The target is an acylphosphatase from Chloroflexota.

Target sequence: MTKSQLEKRLHATVEGQVQGVGFRYFVLEAAQALNLVGWVRNTYRGEVELVAEGAQEQLDRLLRLVQRGPSMSYVANVRVSWEEPTGDYDRFQVVASL

Starting antibody Fv, numbered sequentially along each chain: VH: QVQLQESGPGLVKPSETLSLTCTVSGGSISGSAYNYGWIRQPPGKGLEWIGSIEDDESTNYNPSLKSRVTISVDTSKNQFSLKMNSMTAADTAVYYCARVDFEVRLRGDGLLYKPRHYWGQGTLVTVSS VL: QSALTQPPSVSGAPGQRVAISCTGSSANIGILGNVHWYQQLPRTAPKLLIYGNSNRPSGVPDRFSGSQSGTSASLVITGLQPEDEADYFCQSFDLSSKVKVFGTGTKVTVL

Predicted starting complex, target first:
Amino acid sequence: MTKSQLEKRLHATVEGQVQGVGFRYFVLEAAQALNLVGWVRNTYRGEVELVAEGAQEQLDRLLRLVQRGPSMSYVANVRVSWEEPTGDYDRFQVVASL
Amino acid sequence: QVQLQESGPGLVKPSETLSLTCTVSGGSISGSAYNYGWIRQPPGKGLEWIGSIEDDESTNYNPSLKSRVTISVDTSKNQFSLKMNSMTAADTAVYYCARVDFEVRLRGDGLLYKPRHYWGQGTLVTVSS
Amino acid sequence: QSALTQPPSVSGAPGQRVAISCTGSSANIGILGNVHWYQQLPRTAPKLLIYGNSNRPSGVPDRFSGSQSGTSASLVITGLQPEDEADYFCQSFDLSSKVKVFGTGTKVTVL
């Protein structure tokens, strides 16, 4: 995806029963299917954190999927920040925990 | 098919450290969507979650046990393990290792999400003086 | 403290319906969704029976069903069979303690 096609950047932190339930890979599959770029990771606080860049409509769809989560997860809260896209990503990846 | 087998001592003295290993066969312990954990069951009682470790080595532990539990993975041996310090008679239980993996795929406009659970047969650990 | 309460036992004759309650709190079951059920046959490891309140894994007969309402969940077995005699445990996530919690367990006896 070229930088000229990017519209927005979603930064989200997901709280609840979200580690050990396949959440990162749920996000990966969703983001790839929606043609979004960025990353997802576990945090040492027991959260799942993600950044996605792309078209606003597809980011909205990703956020709705994240708010529901996979069926063995429990999403208690999603903290969301909408930011200007950086253009720094060429794919969506699961990255190391922080 | 993936199978799990616990190994380790069946008898531990009070105050000593329990060390259990779970060997995975019929599949690789390495992978992008796995969660390995330990659960115990005192004789005639219910299940208690001890903790888990994921592919990125993120660990989650039962807060009541956290101070004395370590879970680790050895990918070269296709094993994961439990160490539990300061054992007491209250720790006597059948110890199970478990794996959860997740099949996630795009299907039409939705995501298909299928968890798979694998349990070892369990190993009795008795804490006795 | 145990987070999820189940009756110690229920019983039924072959072909009958039994229901197992699982009662929690607003910190676990009461936040909608995500009760799992396990079947433990005698001298065996538990097996996932129901996940996410009502989903059946492959190989689980449709006579097993789950539901959740408020701070409680229920597992229903219709057409009770002798092989259903087992211990059944519910499981949820307790948000306040951030721990997976199991129910106290229910022995199902087939008369």
């Amino acid at each position: 995806m070229t930088k000229s096609q990017l519209e927005k950047r979603l930064h989200a932190t997901v709280e609840g029963q979200v580690q050990g339930v396949g959440f990162r890979y749920f996000v990966l599959e969703a983001a790839q299917a929606l043609n979004l770029v960025g990353w997802v990771r576990n945090t040492y606080r027991g959260e799942v954190e993600l950044v996605a860049e792309g078209a606003q409509e597809q980011l909205d769809r990703l956020l709705r999927l994240v708010q529901r989560g996979p069926s063995m997860s429990y999403v208690a809260n999603v903290r969301v920040s909408w930011e200007e896209p950086t253009g720094d990503y060429d794919r969506f990846q699961v990255v190391a925990s922080l | 098919q993936v199978q799990l087998q616990e190994s380790g001592p069946g008898l531990v003295k009070p105050s000593e450290t329990l060390s259990l290993t779970c060997t995975v066969s019929g599949g690789s312990i390495s992978g992008s969507a796995y969660n390995y954990g330990w659960i115990r069951q005192p004789p005639g009682k219910g299940l208690e979650w001890i903790g888990s470790i994921e592919d990125d080595e993120s660990t989650n532990y039962n807060p009541s046990l956290k101070s004395r539990v370590t879970i680790s993975v050895d990918t070269s041996k296709n094993q994961f393990s439990l160490k539990m310090n300061s054992m007491t008679a209250a720790d006597t239980a059948v110890y199970y290792c478990a794996r959860v993996d997740f099949e996630v795929r795009l299907r039409g406009d939705g995501l298909l999400y299928k968890p798979r659970h694998y349990w070892g047969q369990g190993t009795l650990v008795t804490v006795s003086s | 403290q145990s987070a999820l309460t189940q009756p110690p036992s229920v019983s039924g004759a072959p072909g009958q319906r039994v229901a197992i309650s699982c009662t929690g709190s607003s910190a676990n079951i009461g936040i909608l969704g995500n009760v799992h059920w396990y079947q433990q046959l005698p001298r065996t490891a538990p097996k996932l029976l129901i996940y996410g309140n009502s989903n059946r894994p492959s190989g689980v007969p449709d006579r097993f069903s789950g539901s959740q309402s408020g701070t409680s969940a229920s597992l229903v077995i219709t057409g009770l069979q002798p092989e259903d005699e087992a211990d059944y445990f519910c499981q949820s996530f307790d948000l306040s303690s951030k721990v997976k919690v199991f129910g106290t367990g229910t022995k199902v006896t087939v008369l």

All structures and binding outcomes here are computational estimates, and none has been measured.

## Candidate 1

Heavy-chain E54V + D109Y is predicted to weaken binding severely. E54, in CDR-H2, forms a salt bridge with target R24 and hydrogen bonds to target N42 and the G20 backbone, while D109 only grazes the target. The variant cannot be placed reliably. Valine can make none of those side-chain bonds, so E54V is the likelier cause.

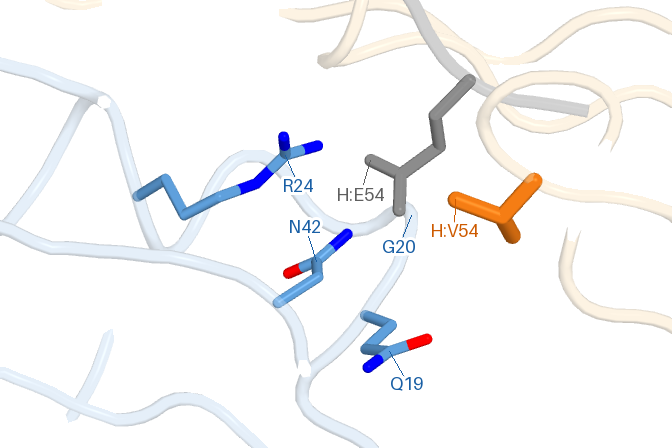
Heavy-chain E54V near target G20, R24 and N42, with the old side chain gray, the new one orange and target residues blue. In every panel, a dashed line is a polar contact in that particular model; the text counts only contacts that most of the models share.

## Candidate 2

For heavy-chain N60R + light-chain K98S, the predicted effect is negative. N60 hydrogen-bonds to target Q19, which the longer arginine merely brushes. Light-chain K98 loses a marginal contact with target R45, and heavy-chain N35 no longer rests against target G20. A short polar residue may fit position 60 better.

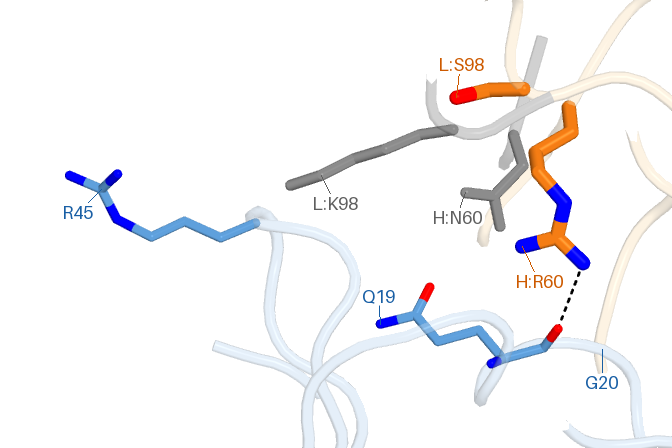
Heavy-chain N60R + light-chain K98S with target Q19, G20 and R45.

## Candidate 3

Heavy-chain L106F + Y113F is predicted to be tolerated, with no clear gain. In CDR-H3, F106 keeps leucine's backbone bond to target E29 and extends its packing from target A33 to E29, A30 and L65. F113 still lies against target P70 and M72 but loses the S71 contact and the hydrogen bond to the V21 backbone. Gains and losses may cancel, and the starting design stays.

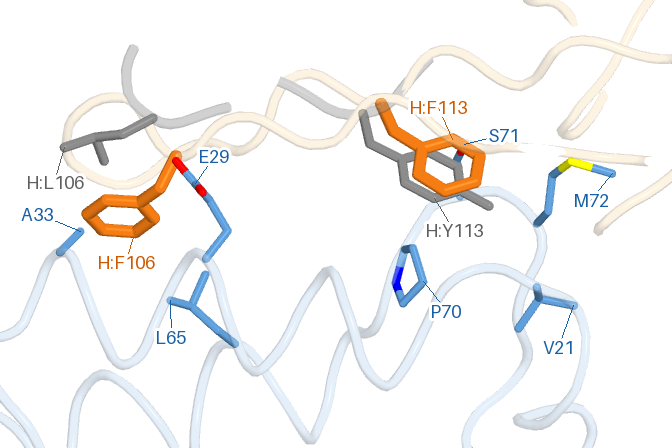
Heavy-chain L106F + Y113F among target V21, E29, A33, L65, P70 and M72.

## Candidate 4

Heavy-chain D55L + light-chain N34W is predicted to be damaging. Leucine gives up D55's salt bridge to target R24 and hydrogen bond to Y25. In CDR-L1, tryptophan trades N34's bonds to target Q17 and the M72 and S73 backbone for packing against R68. The antibody shifts, and heavy-chain E54 and D56 both release target N42. The new contacts apparently cannot repay these polar losses.

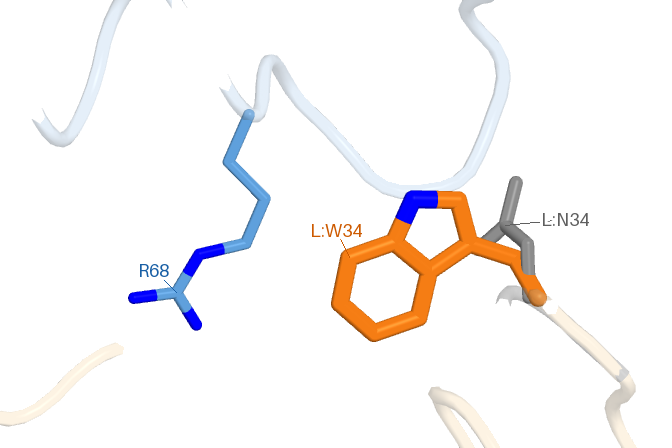
Light-chain N34W near target R68, with the old binder overlaid on the new pose.

## Candidate 5

Heavy-chain D55E + light-chain Y51A is predicted to weaken binding greatly, and no dependable pose emerges. Glutamate keeps the charge that pairs with target R24 but lengthens its reach. Alanine removes a framework ring that covers target S71 and M72. Either could be responsible, so the conservative-looking D55E cannot be judged alone.

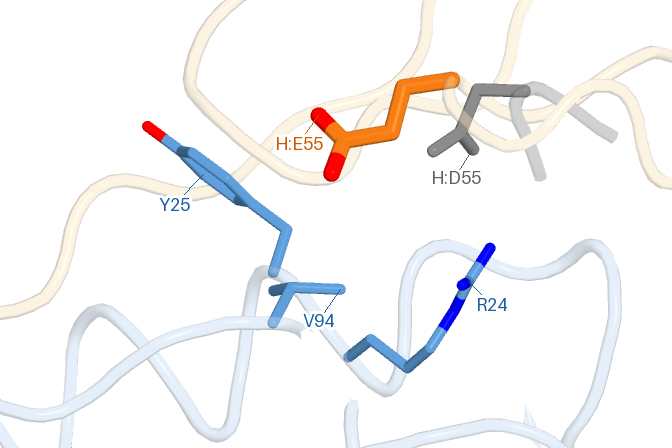
Heavy-chain D55E beside target R24, Y25 and V94.

## Candidate 6

The predicted effect of heavy-chain E54Y + P115W is strongly negative. Tyrosine cannot replace E54's salt bridge to target R24, and tryptophan is far bulkier than the CDR-H3 proline touching target M72. With no trustworthy pose, crowding is only a guess. Both E54 replacements accompany large predicted losses, though neither appears alone.

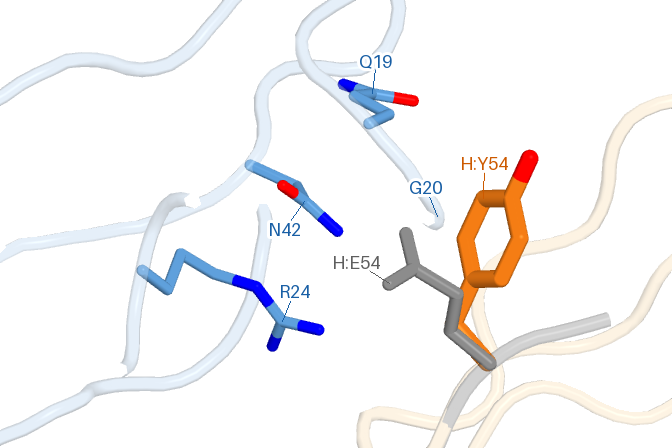
Heavy-chain E54Y with target Q19, G20, R24 and N42.

## Candidate 7

Heavy-chain Y113L + light-chain F93G is predicted to weaken binding. Two aromatic rings disappear: Y113 from target P70, S71 and M72, and F93, in CDR-L3, from target Q17. The resulting pose is uncertain, but smaller residues plausibly leave these surfaces poorly covered.

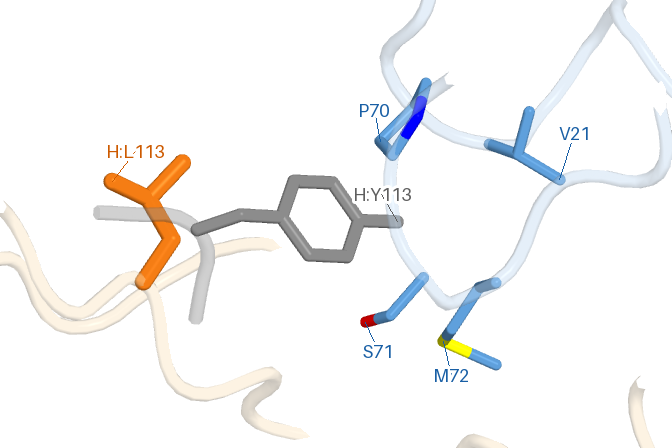
Heavy-chain Y113L overlaid on the earlier design's pose, near target V21, P70, S71 and M72.

## Candidate 8

On its own, heavy-chain Y113K is predicted to be highly damaging and yields no reliable pose. A flexible, charged side chain replaces a flat ring beside the nonpolar target P70 and M72. Together with the phenylalanine and leucine candidates, this suggests that the ring matters more than its hydroxyl.

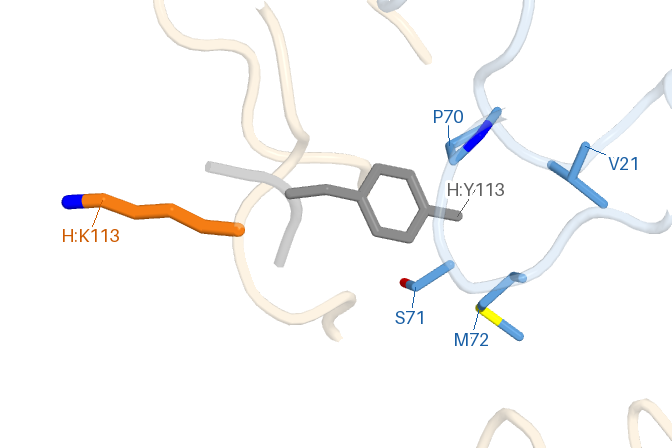
Heavy-chain Y113K with target V21, P70, S71 and M72.

## Candidate 9

Heavy-chain R105Y + L111M is predicted to leave binding about unchanged. CDR-H3 position 105 only skims target E29 with either residue. Methionine preserves L111's packing on target F26, E29 and A30 and also reaches L65, so this helical surface seems to accept either hydrophobic side chain. The starting design remains the best design so far.

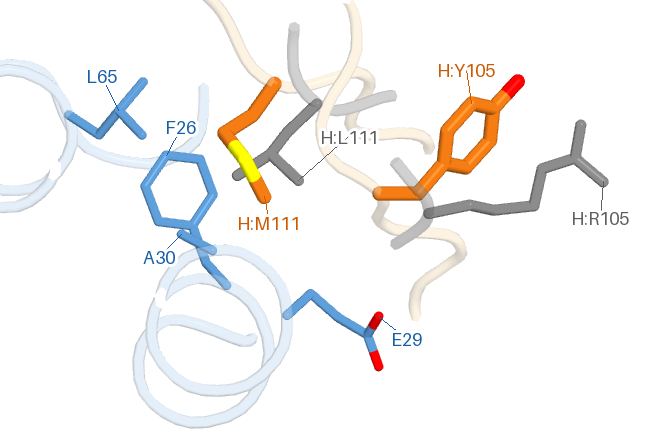
Heavy-chain R105Y + L111M beside target F26, E29, A30 and L65.

## Candidate 10

Heavy-chain L106F + light-chain F93Y is predicted to strengthen binding. F106 still meets target A33, though here without the backbone bond to E29, and Y93 retains the contact with target Q17. Heavy-chain N35 gains a hydrogen bond to the target G20 backbone. These contacts do not clearly explain the gain or assign it to one substitution. Both carry forward in the best design so far.

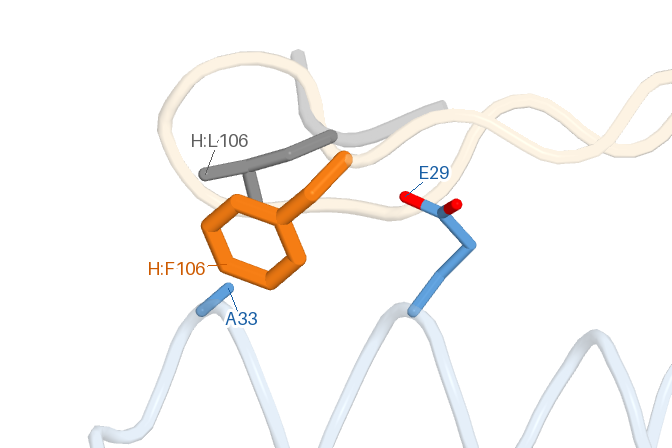
Heavy-chain L106F near target E29 and A33.

## Candidate 11

Heavy-chain F102Q + light-chain N55R is predicted to be very damaging, leaving the pose unresolved. F102, in CDR-H3, lies across target G20, V21 and G22, whereas light-chain N55 hardly reaches target S71. Glycines expose a backbone surface that a flat ring can cover closely, which makes F102Q the more plausible cause.

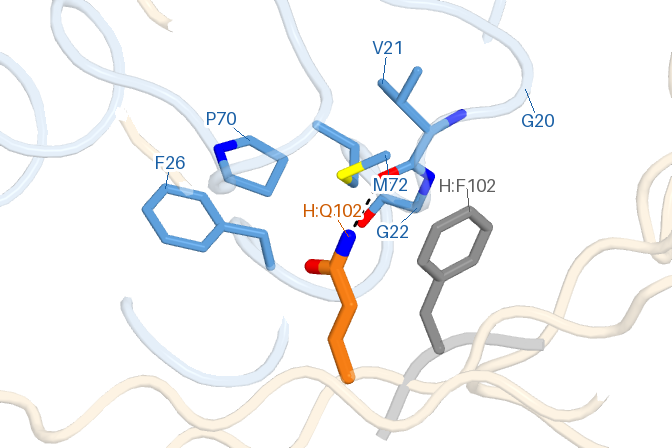
Heavy-chain F102Q among target G20, V21, G22, F26, P70 and M72.

## Candidate 12

Light-chain I31G is predicted to be advantageous and joins the best design so far. This CDR-L1 position loses its packing against target Y74, and light-chain L95 leaves target G16. However, light-chain Y93 now meets Y74, while heavy-chain E54 and D56 add packing on target Q19 and R24, respectively. Removing a branched side chain may let the neighboring loops settle more favorably.

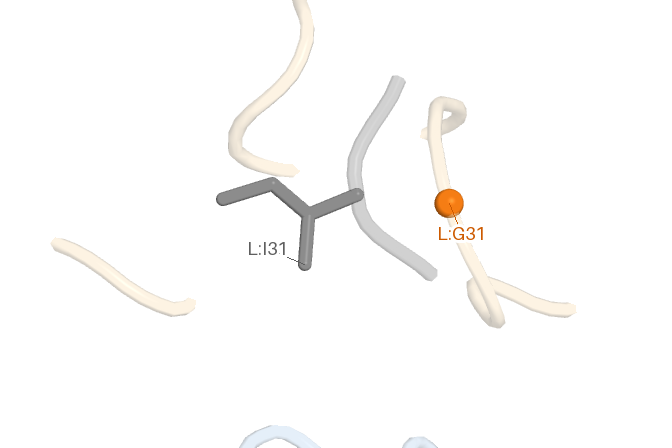
Light-chain I31G, with the old binder overlaid on the new pose and no target residue close enough to draw.

## Candidate 13

For heavy-chain Y36L + S58T, the predicted effect is positive, and both substitutions are kept. In CDR-H2, threonine preserves serine's hydrogen bond to target N42 and adds packing there, plausibly through its extra methyl group. Position 36, in CDR-H1, has no lasting target contact with either residue, but could contribute indirectly.

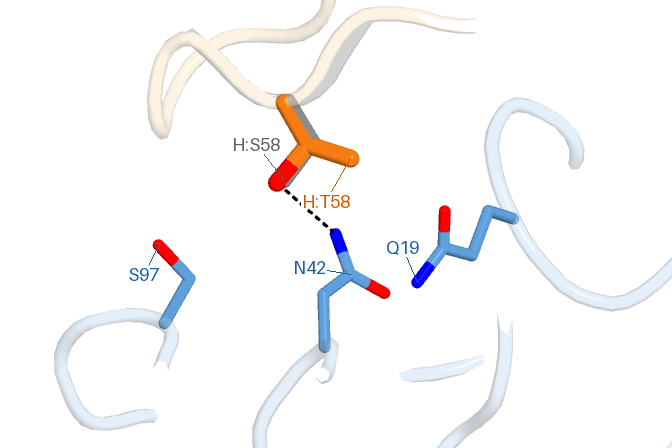
Heavy-chain S58T with target Q19, N42 and S97.

## Candidate 14

Heavy-chain F106L + light-chain G33D is predicted to weaken binding, so neither is kept. The restored leucine still touches target A33, and light-chain position 33 stays at the fringe of target Y74. Farther away, heavy-chain T58 loses its hydrogen bond to target N42. The local contacts explain little, and the cost could come from either substitution.

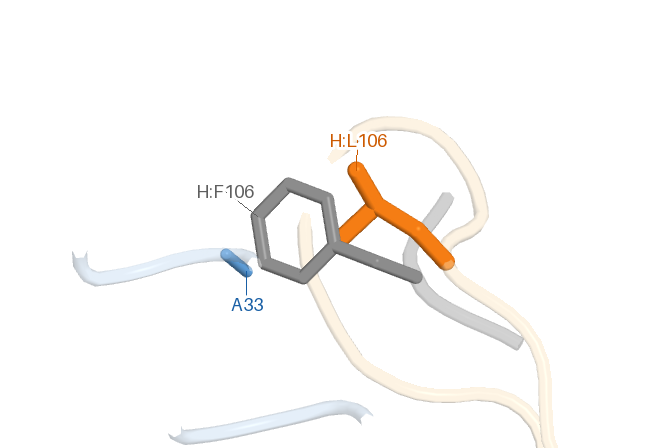
Heavy-chain F106L beside target A33.

## Candidate 15

Light-chain A27V is predicted to be neutral. Both residues only graze target Y74 from CDR-L1, although the backbone of light-chain S26 gains a hydrogen bond to it. An extra contact need not improve a design, and the substitution is not retained.

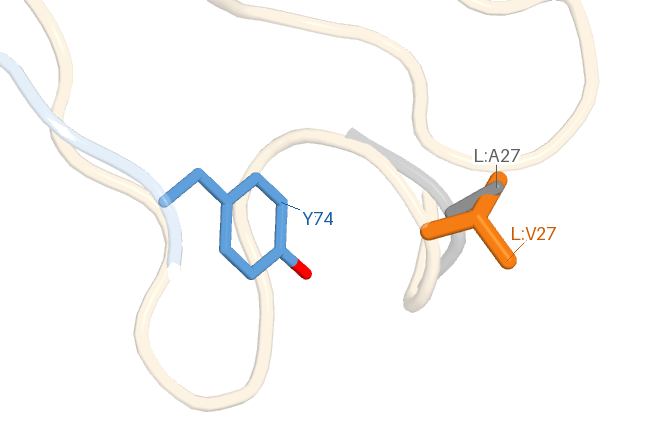
Light-chain A27V near target Y74.

## The final design

Candidate 13 is the best overall. It combines heavy-chain Y36L + S58T + L106F with light-chain I31G + F93Y and is predicted to bind far more strongly than the starting design, in a confidently modelled pose.

Final sequence: VH: QVQLQESGPGLVKPSETLSLTCTVSGGSISGSAYNLGWIRQPPGKGLEWIGSIEDDETTNYNPSLKSRVTISVDTSKNQFSLKMNSMTAADTAVYYCARVDFEVRFRGDGLLYKPRHYWGQGTLVTVSS VL: QSALTQPPSVSGAPGQRVAISCTGSSANIGGLGNVHWYQQLPRTAPKLLIYGNSNRPSGVPDRFSGSQSGTSASLVITGLQPEDEADYFCQSYDLSSKVKVFGTGTKVTVL

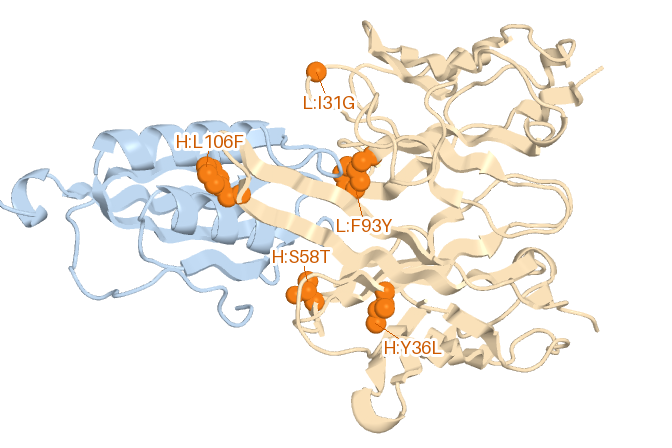
The whole final complex, with the target pale blue, the binder pale orange and side chains that differ from the start as orange spheres.

## What this target wants

The predictions favor an acidic CDR-H2, with heavy-chain E54, D55 and D56 all pairing with target R24. Short polar residues complete this patch: heavy-chain T58 bonds to target N42, and N60 to Q19.

They also favor aromatic rings on the target's loops: heavy-chain F102 over target G20 to G22, heavy-chain Y113 and light-chain Y51 against target S71 and M72, and light-chain Y93 at target Q17 and Y74. Hydrophobic residues at heavy-chain 106 and 111 suit the helix spanning target F26 to A33. In light-chain CDR-L1, N34 bonds to the target backbone, and glycine is preferred to isoleucine at 31.

The predictions argue against removing the acidic charges, replacing those rings with small or polar residues, and putting tryptophan at heavy-chain 115 or light-chain 34. Most of these lessons come from paired substitutions, and the clearest single-position evidence favors light-chain I31G and disfavors heavy-chain Y113K.